# Mutating an antibody Fv against Immunity protein 30

A polar asparagine sits between a glutamate and three consecutive leucines on a helix of Immunity protein 30, from a polymorphic toxin system of Micromonospora pisi. This protein is the target, and the binder is an antibody Fv.

Target sequence: MVITSFRHIVTRVGEALEAQFPGVNYEEIEPDLRSLVAVVTGHPRHTADFEEEFISLLQSDNPGKTEILQYSMHLLRWPSVRAATENLLLVSDDPRAARTFERILEAFEPDWEDRDLFADFRS

Starting Fv: VH: QVQLVQSGGGVVQPRRSLRLSCAASGFTSSKSATHWVRQAPGKGLEWVAVIFNSGSKKYYADSVKGRFTVSRDNSKNTLYLQMNSLRAEDTSVYYCARYDVDISVPRAKVTASMTWGQGTLVTVSS VL: QPVLTQPPSASGSPGQRVTISCSGSSSNIGRLIVNWYQQLPGTAPKLLIYSHSNRPSGVPDRFSGSKSGTSASLAISGLQSEDEAVYYCAAFGYSLYYSLVFGGGTKLTVL

Modelled complex:
């Protein structure tokens, strides 16, 4: 049930980003990103299931993958998701995928280049 | 099981060339990158180069850039280090080392492993 | 390229705990992926710890790794005579500039 809610939000963010011309305003998807993190933090007994979902998302073609993982991991900072992203980067021979993993890893730091794209993280 | 078998070392004069080989067997994963690492006698480990599984993405240490080239022959499952314009400071044991990543679907667990070849001595002396 | 600094040596008696440090030249180790390698005398190195704190299959749980912002540490508890080796930290860059940098190594002596 909670995993179905998680996946529904992930799909909705991906659809919103795919429907927009490049340059989508991150503030349009931030309510869904907040809801996703609220689902995760509200159900700590399912943390292993959510870890699995985030790691599956890393390997998917979802158009919202970067934004979902940046927003979520900036708040959650889960070592398991960080390690997955790091190791995928270390063996990635696709430059586009490698750049995506780099951008996701940047969000684990307190400050990073894309931070101000998210209204919730602006100082 | 999984292994890397190296060959091609030896004694060579400065400014000459050598090609090292690293033959892979038993590997099933395509999520990998293979490194060349060298160790001068009595010294520490020094990274030399990496080639990714596709063979198109390659990086080199500054100390060897322009002189060394990594490549792979997919038909032989073998990686090569071509070393040109050799210098005395290139004298080392050369290792190939393959980093493999596996992501287990049921738990989405990420595991990594690194398989090392046995090492090949290259001596550059007049 | 970061420079990774390790103490050149460490020692301990059987059964004790030893910690080996690894620090970056500019406090940038926090953005790097840190692995640890063991090299027994006369052998190729072997991966001991990956991604800061994870053990590959076959590595005993008395080996542990950690990272805090600017440094990484390898801890060996229950020290045994066969732990006498050189230990290297190494960092992977996730930039296109390099893939792997080694520390200078720490020679562990078991007394």
């Amino acid at each position: 049930m909670v995993i179905t809610s998680f996946r529904h939000i992930v799909t909705r963010v991906g659809e919103a980003l795919e429907a927009q011309f490049p340059g989508v305003n991150y503030e349009e998807i931030e309510p869904d990103l907040r809801s996703l993190v609220a689902v995760v933090t509200g159900h700590p007994r399912h943390t292993a299931d959510f870890e699995e979902e985030f790691i599956s998302l890393l390997q998917s073609d979802n158009p919202g993958k970067t934004e979902i993982l940046q927003y979520s991991m900036h708040l959650l900072r889960w070592p398991s998701v960080r390690a997955a992203t790091e190791n995928l980067l270390l063996v990635s021979d696709d430059p586009r995928a490698a750049r995506t993993f780099e951008r996701i890893l940047e969000a684990f730091e307190p400050d990073w280049e894309d931070r101000d794209l998210f209204a919730d993280f602006r100082s | 099981q999984v292994q890397l078998v190296q060959s091609g070392g030896g004694v060579v004069q400065p400014r000459r060339s050598l090609r090292l080989s690293c033959a892979a067997s038993g590997f099933t994963s395509s999520k990998s990158a293979t490194h060349w690492v060298r160790q001068a006698p009595g010294k520490g480990l020094e990274w030399v180069a990496v080639i990714f599984n596709s063979g198109s993405k390659k990086y080199y240490a500054d100390s060897v850039k322009g002189r060394f080239t990594v490549s792979r022959d997919n038909s032989k499952n073998t990686l090569y280090l071509q070393m040109n314009s050799l210098r005395a400071e290139d004298t080392s044991v050369y290792y190939c080392a393959r980093y493999d990543v596996d992501i287990s679907v049921p738990r989405a667990k990420v595991t990594a492993s690194m398989t090392w070849g046995q090492g090949t001595l290259v001596t550059v002396s007049s | 390229q970061p420079v990774l600094t390790q103490p050149p040596s460490a020692s301990g008696s059987p059964g004790q705990r030893v910690t080996i440090s690894c620090s970056g030249s500019s406090s940038n180790i926090g953005r790097l992926i840190v692995n640890w390698y063991q090299q027994l005398p006369g052998t190729a190195p072997k991966l001991l710890i990956y991604s800061h704190s994870n053990r590959p299959s076959g590595v005993p749980d008395r080996f542990s790794g950690s990272k805090s912002g600017t440094s990484a540490s390898l801890a060996i508890s229950g020290l045994q005579s066969e732990d006498e080796a050189v230990y290297y930290c190494a960092a992977f860059g996730y930039s296109l500039y390099y893939s792997l940098v080694f520390g200078g190594g720490t020679k562990l002596t078991v007394l």

All structures and changes in binding are computed, and none has been checked by measurement. HC and LC mark residues of the binder's heavy and light chains, numbered sequentially along each chain. Each mutant is compared with the template, the best design so far, and replaces it only by ranking better.

## LC Ile33Thr/Phe92Gly

The Ile33Thr/Phe92Gly mutant ranks far worse than the starting Fv. Both mutations remove hydrophobic bulk, from CDR-L1 and CDR-L3 respectively. Neither original residue holds a steady contact, and the mutant cannot be placed reliably, so no specific interaction accounts for the drop.

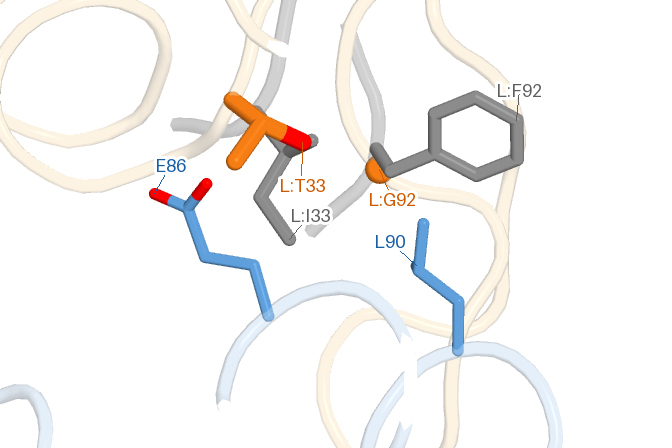
LC Ile33Thr/Phe92Gly on the template's pose near target Glu86 and Leu90, with old side chains gray, new ones orange and target residues blue. In every panel, a dashed line is a polar contact in that particular model; the description keeps to bonds found in a majority of the models.

## LC Ser51Arg

With Ser51Arg in CDR-L2, predicted binding is reduced. The serine has no stable partner. In a shifted pose, the arginine hydrogen-bonds to target Gln20 and the Gly23 backbone and lies against Gly23, Val24 and Asn25, while HC Asp102 pairs with target Arg96. These new contacts do not explain the decline.

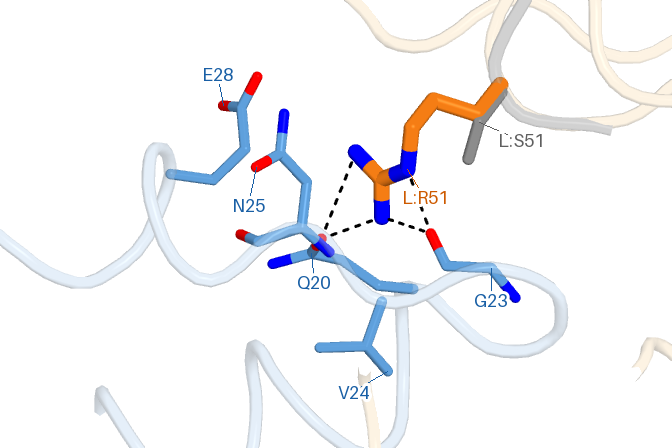
LC Ser51Arg near target Gln20, Gly23 and Asn25, with the old binder overlaid on the new pose.

## HC Phe52Glu/Ser54Tyr

Phe52Glu/Ser54Tyr ranks far worse. CDR-H2 trades an aromatic ring for a charge and gains a bulky ring two residues along. Neither position starts with a consistent contact, and the mutant's placement is uncertain, leaving the cause open.

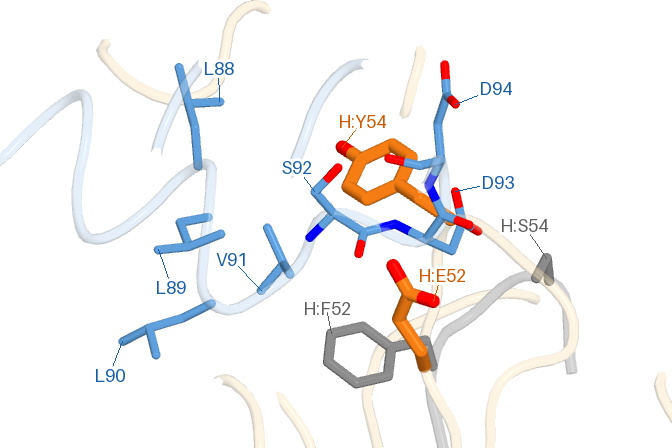
HC Phe52Glu/Ser54Tyr on the template's pose beside target Leu88 through Asp94.

## HC Val110Tyr/LC Arg31Lys

The modelled interface deteriorates sharply with Val110Tyr/Arg31Lys. One mutation enlarges a CDR-H3 side chain, and the other shortens one in CDR-L1 while keeping its charge. With no steady contacts before and no dependable pose after, neither can be singled out.

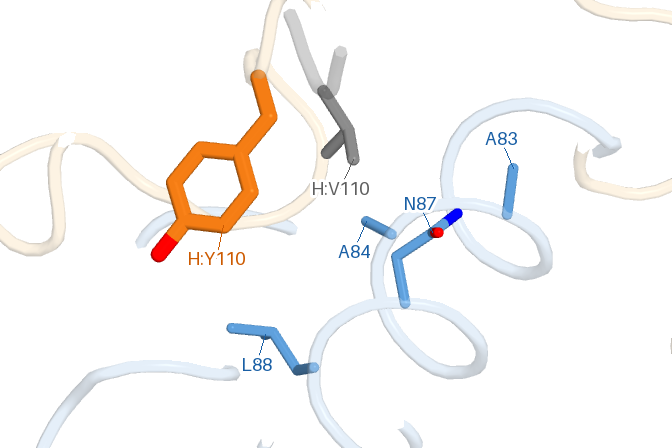
HC Val110Tyr on the template's pose near target Ala83, Ala84, Asn87 and Leu88.

## HC Val105Leu

Val105Leu in CDR-H3 ranks worse. The valine has no lasting contact, and the longer leucine only grazes target Arg103 as the pose shifts. The extra carbon appears to find little to bury against.

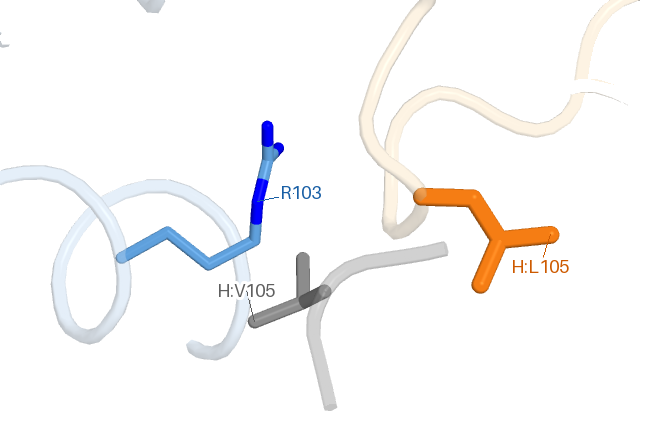
HC Val105Leu near target Arg103, with the old binder overlaid on the new pose.

## LC Phe92Tyr

Predicted binding is greatly reduced by Phe92Tyr. Adding just a hydroxyl to this CDR-L3 ring, which has no steady partner, gives a mutant with no reliable pose. The contacts offer no reason, and the starting Fv remains the template.

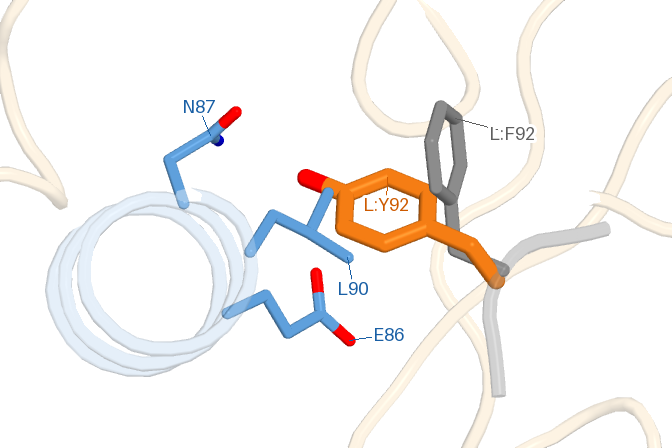
LC Phe92Tyr on the template's pose near target Glu86, Asn87 and Leu90.

## HC Ala33Val/LC Tyr94Arg

Ala33Val/Tyr94Arg ranks better and becomes the template. The pose shifts, and HC Val33 in CDR-H1 rests against target Val91, where the alanine had no steady contact. LC Tyr97 also gains packing on target Leu89. LC position 94 in CDR-L3 has no stable partner before or after. Covering hydrophobic surface plausibly helps, although the two mutations are not tested apart.

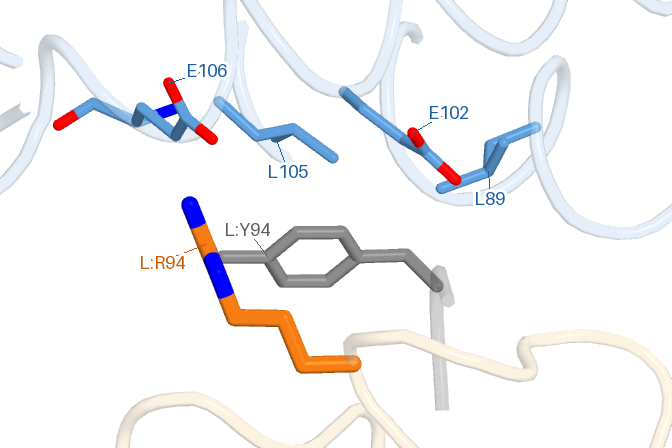
LC Tyr94Arg near target Leu89, Glu102, Leu105 and Glu106.

## LC Phe92His

The modelled interface improves with Phe92His, which is carried forward. In the current template the phenylalanine lies against target Leu90, and the smaller, more polar histidine keeps that contact. LC Arg31 gains a salt bridge to target Glu106. The benefit may be indirect, through a small adjustment of the neighbouring loops.

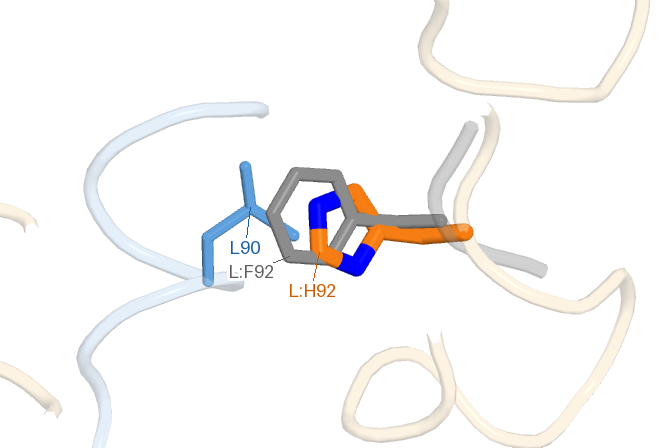
LC Phe92His beside target Leu90.

## HC Phe52Leu/LC Tyr50His

Phe52Leu/Tyr50His ranks far worse. In the template, HC Phe52 covers target Val91, Ser92 and Asp93, and framework residue LC Tyr50 brushes Asn87. The mutant docks differently, with the leucine on target Glu18 and Ala19 and the histidine skimming Pro22 and Gly23. One or both original rings may help hold the Fv at the leucine-rich helix.

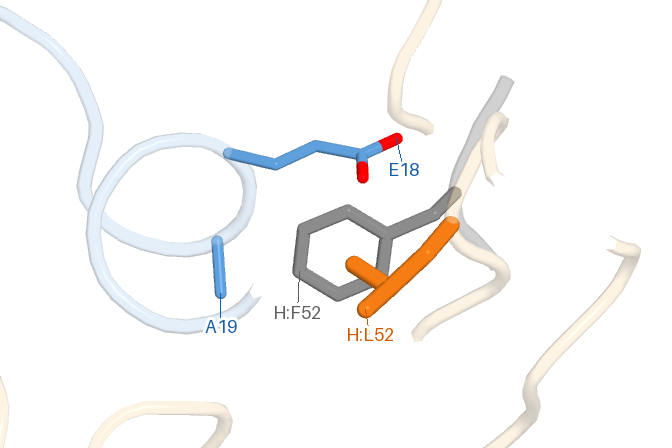
HC Phe52Leu near target Glu18 and Ala19, with the old binder overlaid on the new pose.

## HC Ala108Tyr/Val110Phe

With Ala108Tyr/Val110Phe in CDR-H3, predicted binding is strongly reduced. Tyr108 keeps the alanine's packing on target Glu52 and Ile55 and adds a backbone hydrogen bond to Glu52. Phe110 lies on target Ala83 and Asn87, whereas the valine touches Ala84. LC His52, however, loses its hydrogen bond to target Glu86, suggesting that the added bulk disturbs the fit nearby.

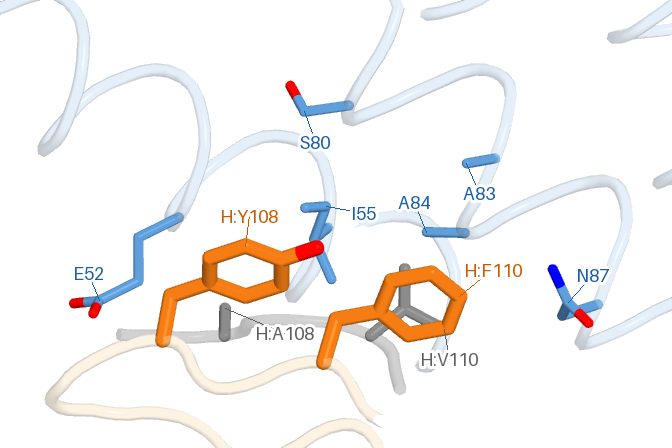
HC Ala108Tyr/Val110Phe near target Glu52, Ile55, Ala83, Ala84 and Asn87.

## HC Lys31Asp/LC Tyr97Gln

Lys31Asp/Tyr97Gln ranks far worse. HC Lys31 in CDR-H1 leans on target Leu88. LC Tyr97 in CDR-L3 covers target Leu89, Leu90 and Ala98 and hydrogen-bonds to the Ser92 backbone. The mutant has no trustworthy pose. Both replacements offer the leucines less nonpolar surface, and the aspartate brings negative charge to an acidic target, so either could be responsible.

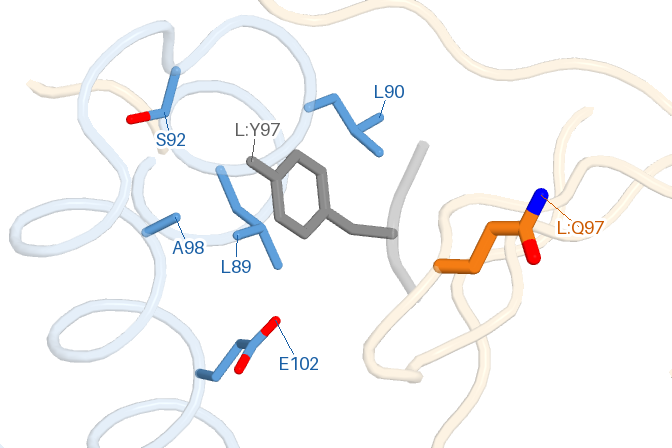
LC Tyr97Gln on the template's pose near target Leu89, Leu90, Ser92 and Ala98.

## HC Asp100Thr/Ala108Pro

Predicted binding is improved by Asp100Thr/Ala108Pro, and this CDR-H3 mutant is the new template. Position 100 has no steady contact in either form. Pro108 keeps the alanine's contact with target Glu52 but not Ile55. LC Arg31 loses its salt bridge to target Glu106, and LC Tyr97 leaves Ala98. Contacts therefore do not explain the gain, which might come from a stiffer loop or the removal of a negative charge.

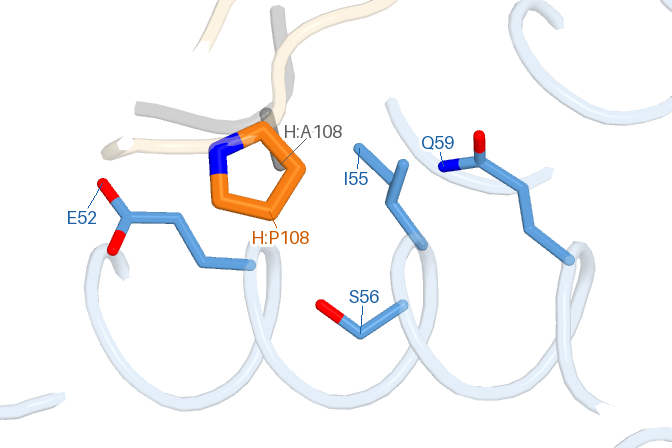
HC Ala108Pro near target Glu52, Ile55, Ser56 and Gln59.

## HC Tyr99Arg

The modelled interface deteriorates greatly with Tyr99Arg in CDR-H3. The tyrosine hydrogen-bonds to target Asn87 and rests on Leu90. Arginine lies along Leu90 and Val91 but loses that bond, and HC Asn53 loses its backbone bond to target Asp93. New packing on target Leu88 and Ala98 elsewhere does not compensate. A ring with a polar tip seems to suit this mixed surface better than a flexible, charged chain.

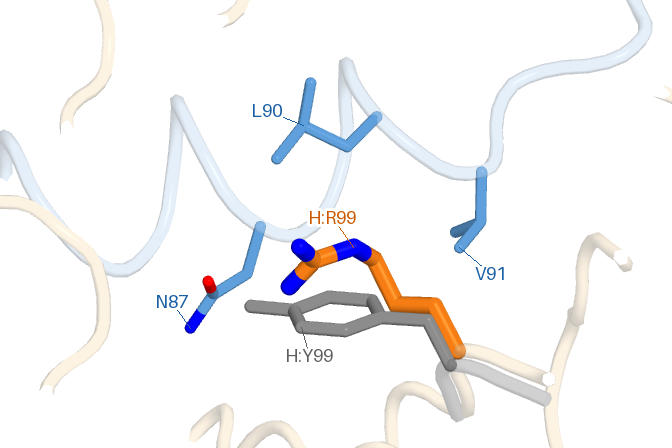
HC Tyr99Arg beside target Asn87, Leu90 and Val91.

## HC Val110Pro/LC Ile33Tyr

Val110Pro/Ile33Tyr ranks far worse. HC Val110 sits on target Ala84, and LC Ile33 fits against Glu86 and Leu90, but the mutant finds no convincing pose. The proline could distort CDR-H3, or the tyrosine could be too large for the isoleucine's place.

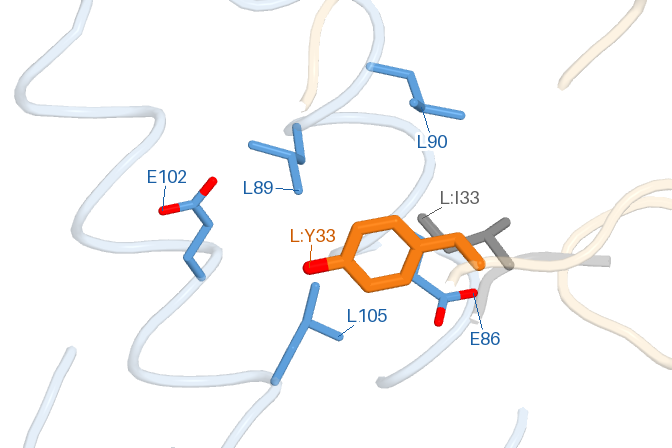
LC Ile33Tyr on the template's pose near target Glu86, Leu89 and Leu90.

## HC Ala112Leu/LC Ser51Leu

Predicted binding is much reduced with Ala112Leu/Ser51Leu. HC Ala112 in CDR-H3 just reaches target Asn87, while LC Ser51 touches Ala83 and hydrogen-bonds to Glu86 and Asn87. The mutant cannot be placed with confidence. Leucine cannot reproduce the serine's side-chain bonds, and either larger residue may crowd the helix.

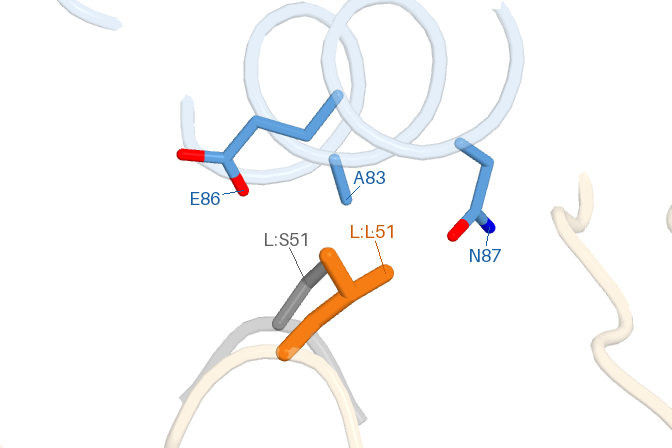
LC Ser51Leu on the template's pose near target Ala83, Glu86 and Asn87.

## LC Arg31Gly/Tyr97Arg

Arg31Gly/Tyr97Arg ranks worse. Arg31 lies against target Glu109 and hydrogen-bonds to the Asp111 backbone, whereas glycine only grazes Arg82. Arg97 makes no steady contact, giving up the tyrosine's hold on target Leu89 and Leu90. HC Lys31 and Ile103 gain packing on target Leu88, apparently too little to offset these losses.

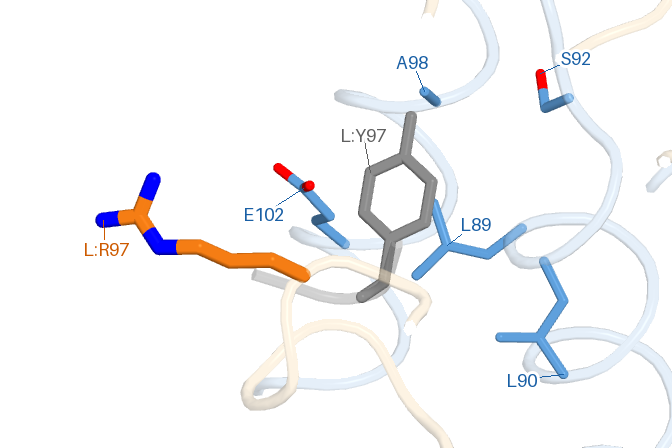
LC Tyr97Arg near target Leu89, Leu90, Ser92 and Glu102.

## What the target wants from a binder

The best design carries HC Ala33Val/Asp100Thr/Ala108Pro and LC Phe92His/Tyr94Arg. It ranks far better than the starting Fv, and its interface is predicted with confidence.

Final Fv: VH: QVQLVQSGGGVVQPRRSLRLSCAASGFTSSKSVTHWVRQAPGKGLEWVAVIFNSGSKKYYADSVKGRFTVSRDNSKNTLYLQMNSLRAEDTSVYYCARYTVDISVPRPKVTASMTWGQGTLVTVSS VL: QPVLTQPPSASGSPGQRVTISCSGSSSNIGRLIVNWYQQLPGTAPKLLIYSHSNRPSGVPDRFSGSKSGTSASLAISGLQSEDEAVYYCAAHGRSLYYSLVFGGGTKLTVL

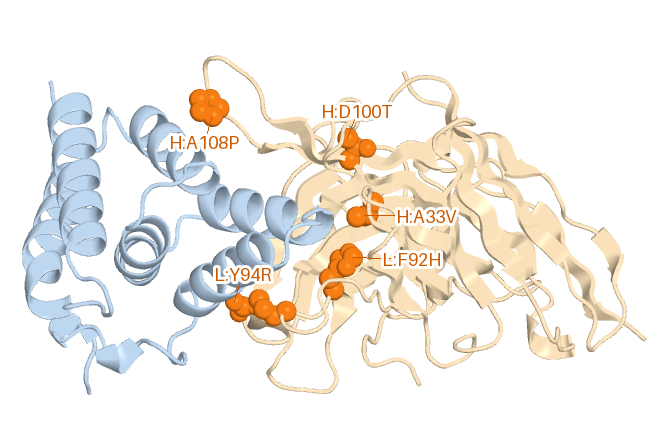
The final complex, with the target pale blue, the binder pale orange and side chains that differ from the start as orange spheres.

The predictions favor nonpolar and ring side chains over target Leu89, Leu90 and Val91. LC Ile33, His92 and Tyr97 and HC Tyr99 surround Leu90, with Tyr97 also reaching Leu89, while HC Val33, Phe52 and Val101 cover Val91. Beside this patch, target Glu86 and Asn87 take hydrogen bonds from hydroxyl-bearing residues: LC Ser51 reaches both, and HC Tyr99 reaches Asn87.

At the edges, HC Asn53 and Ser54 hydrogen-bond to target Asp93, HC Arg107 forms salt bridges with Asp49 and Glu52, and LC Arg31 meets Glu109 and Asp111. Compact HC Pro108 and Val110 rest on target Glu52 and Ala84.

The predictions argue against replacing the tyrosines over the leucines with flexible polar or charged residues, enlarging LC Ser51, or putting large rings at HC 108 and 110. Much of this evidence comes from paired mutations, so it is firmest for HC Tyr99, which is tested alone in the final interface.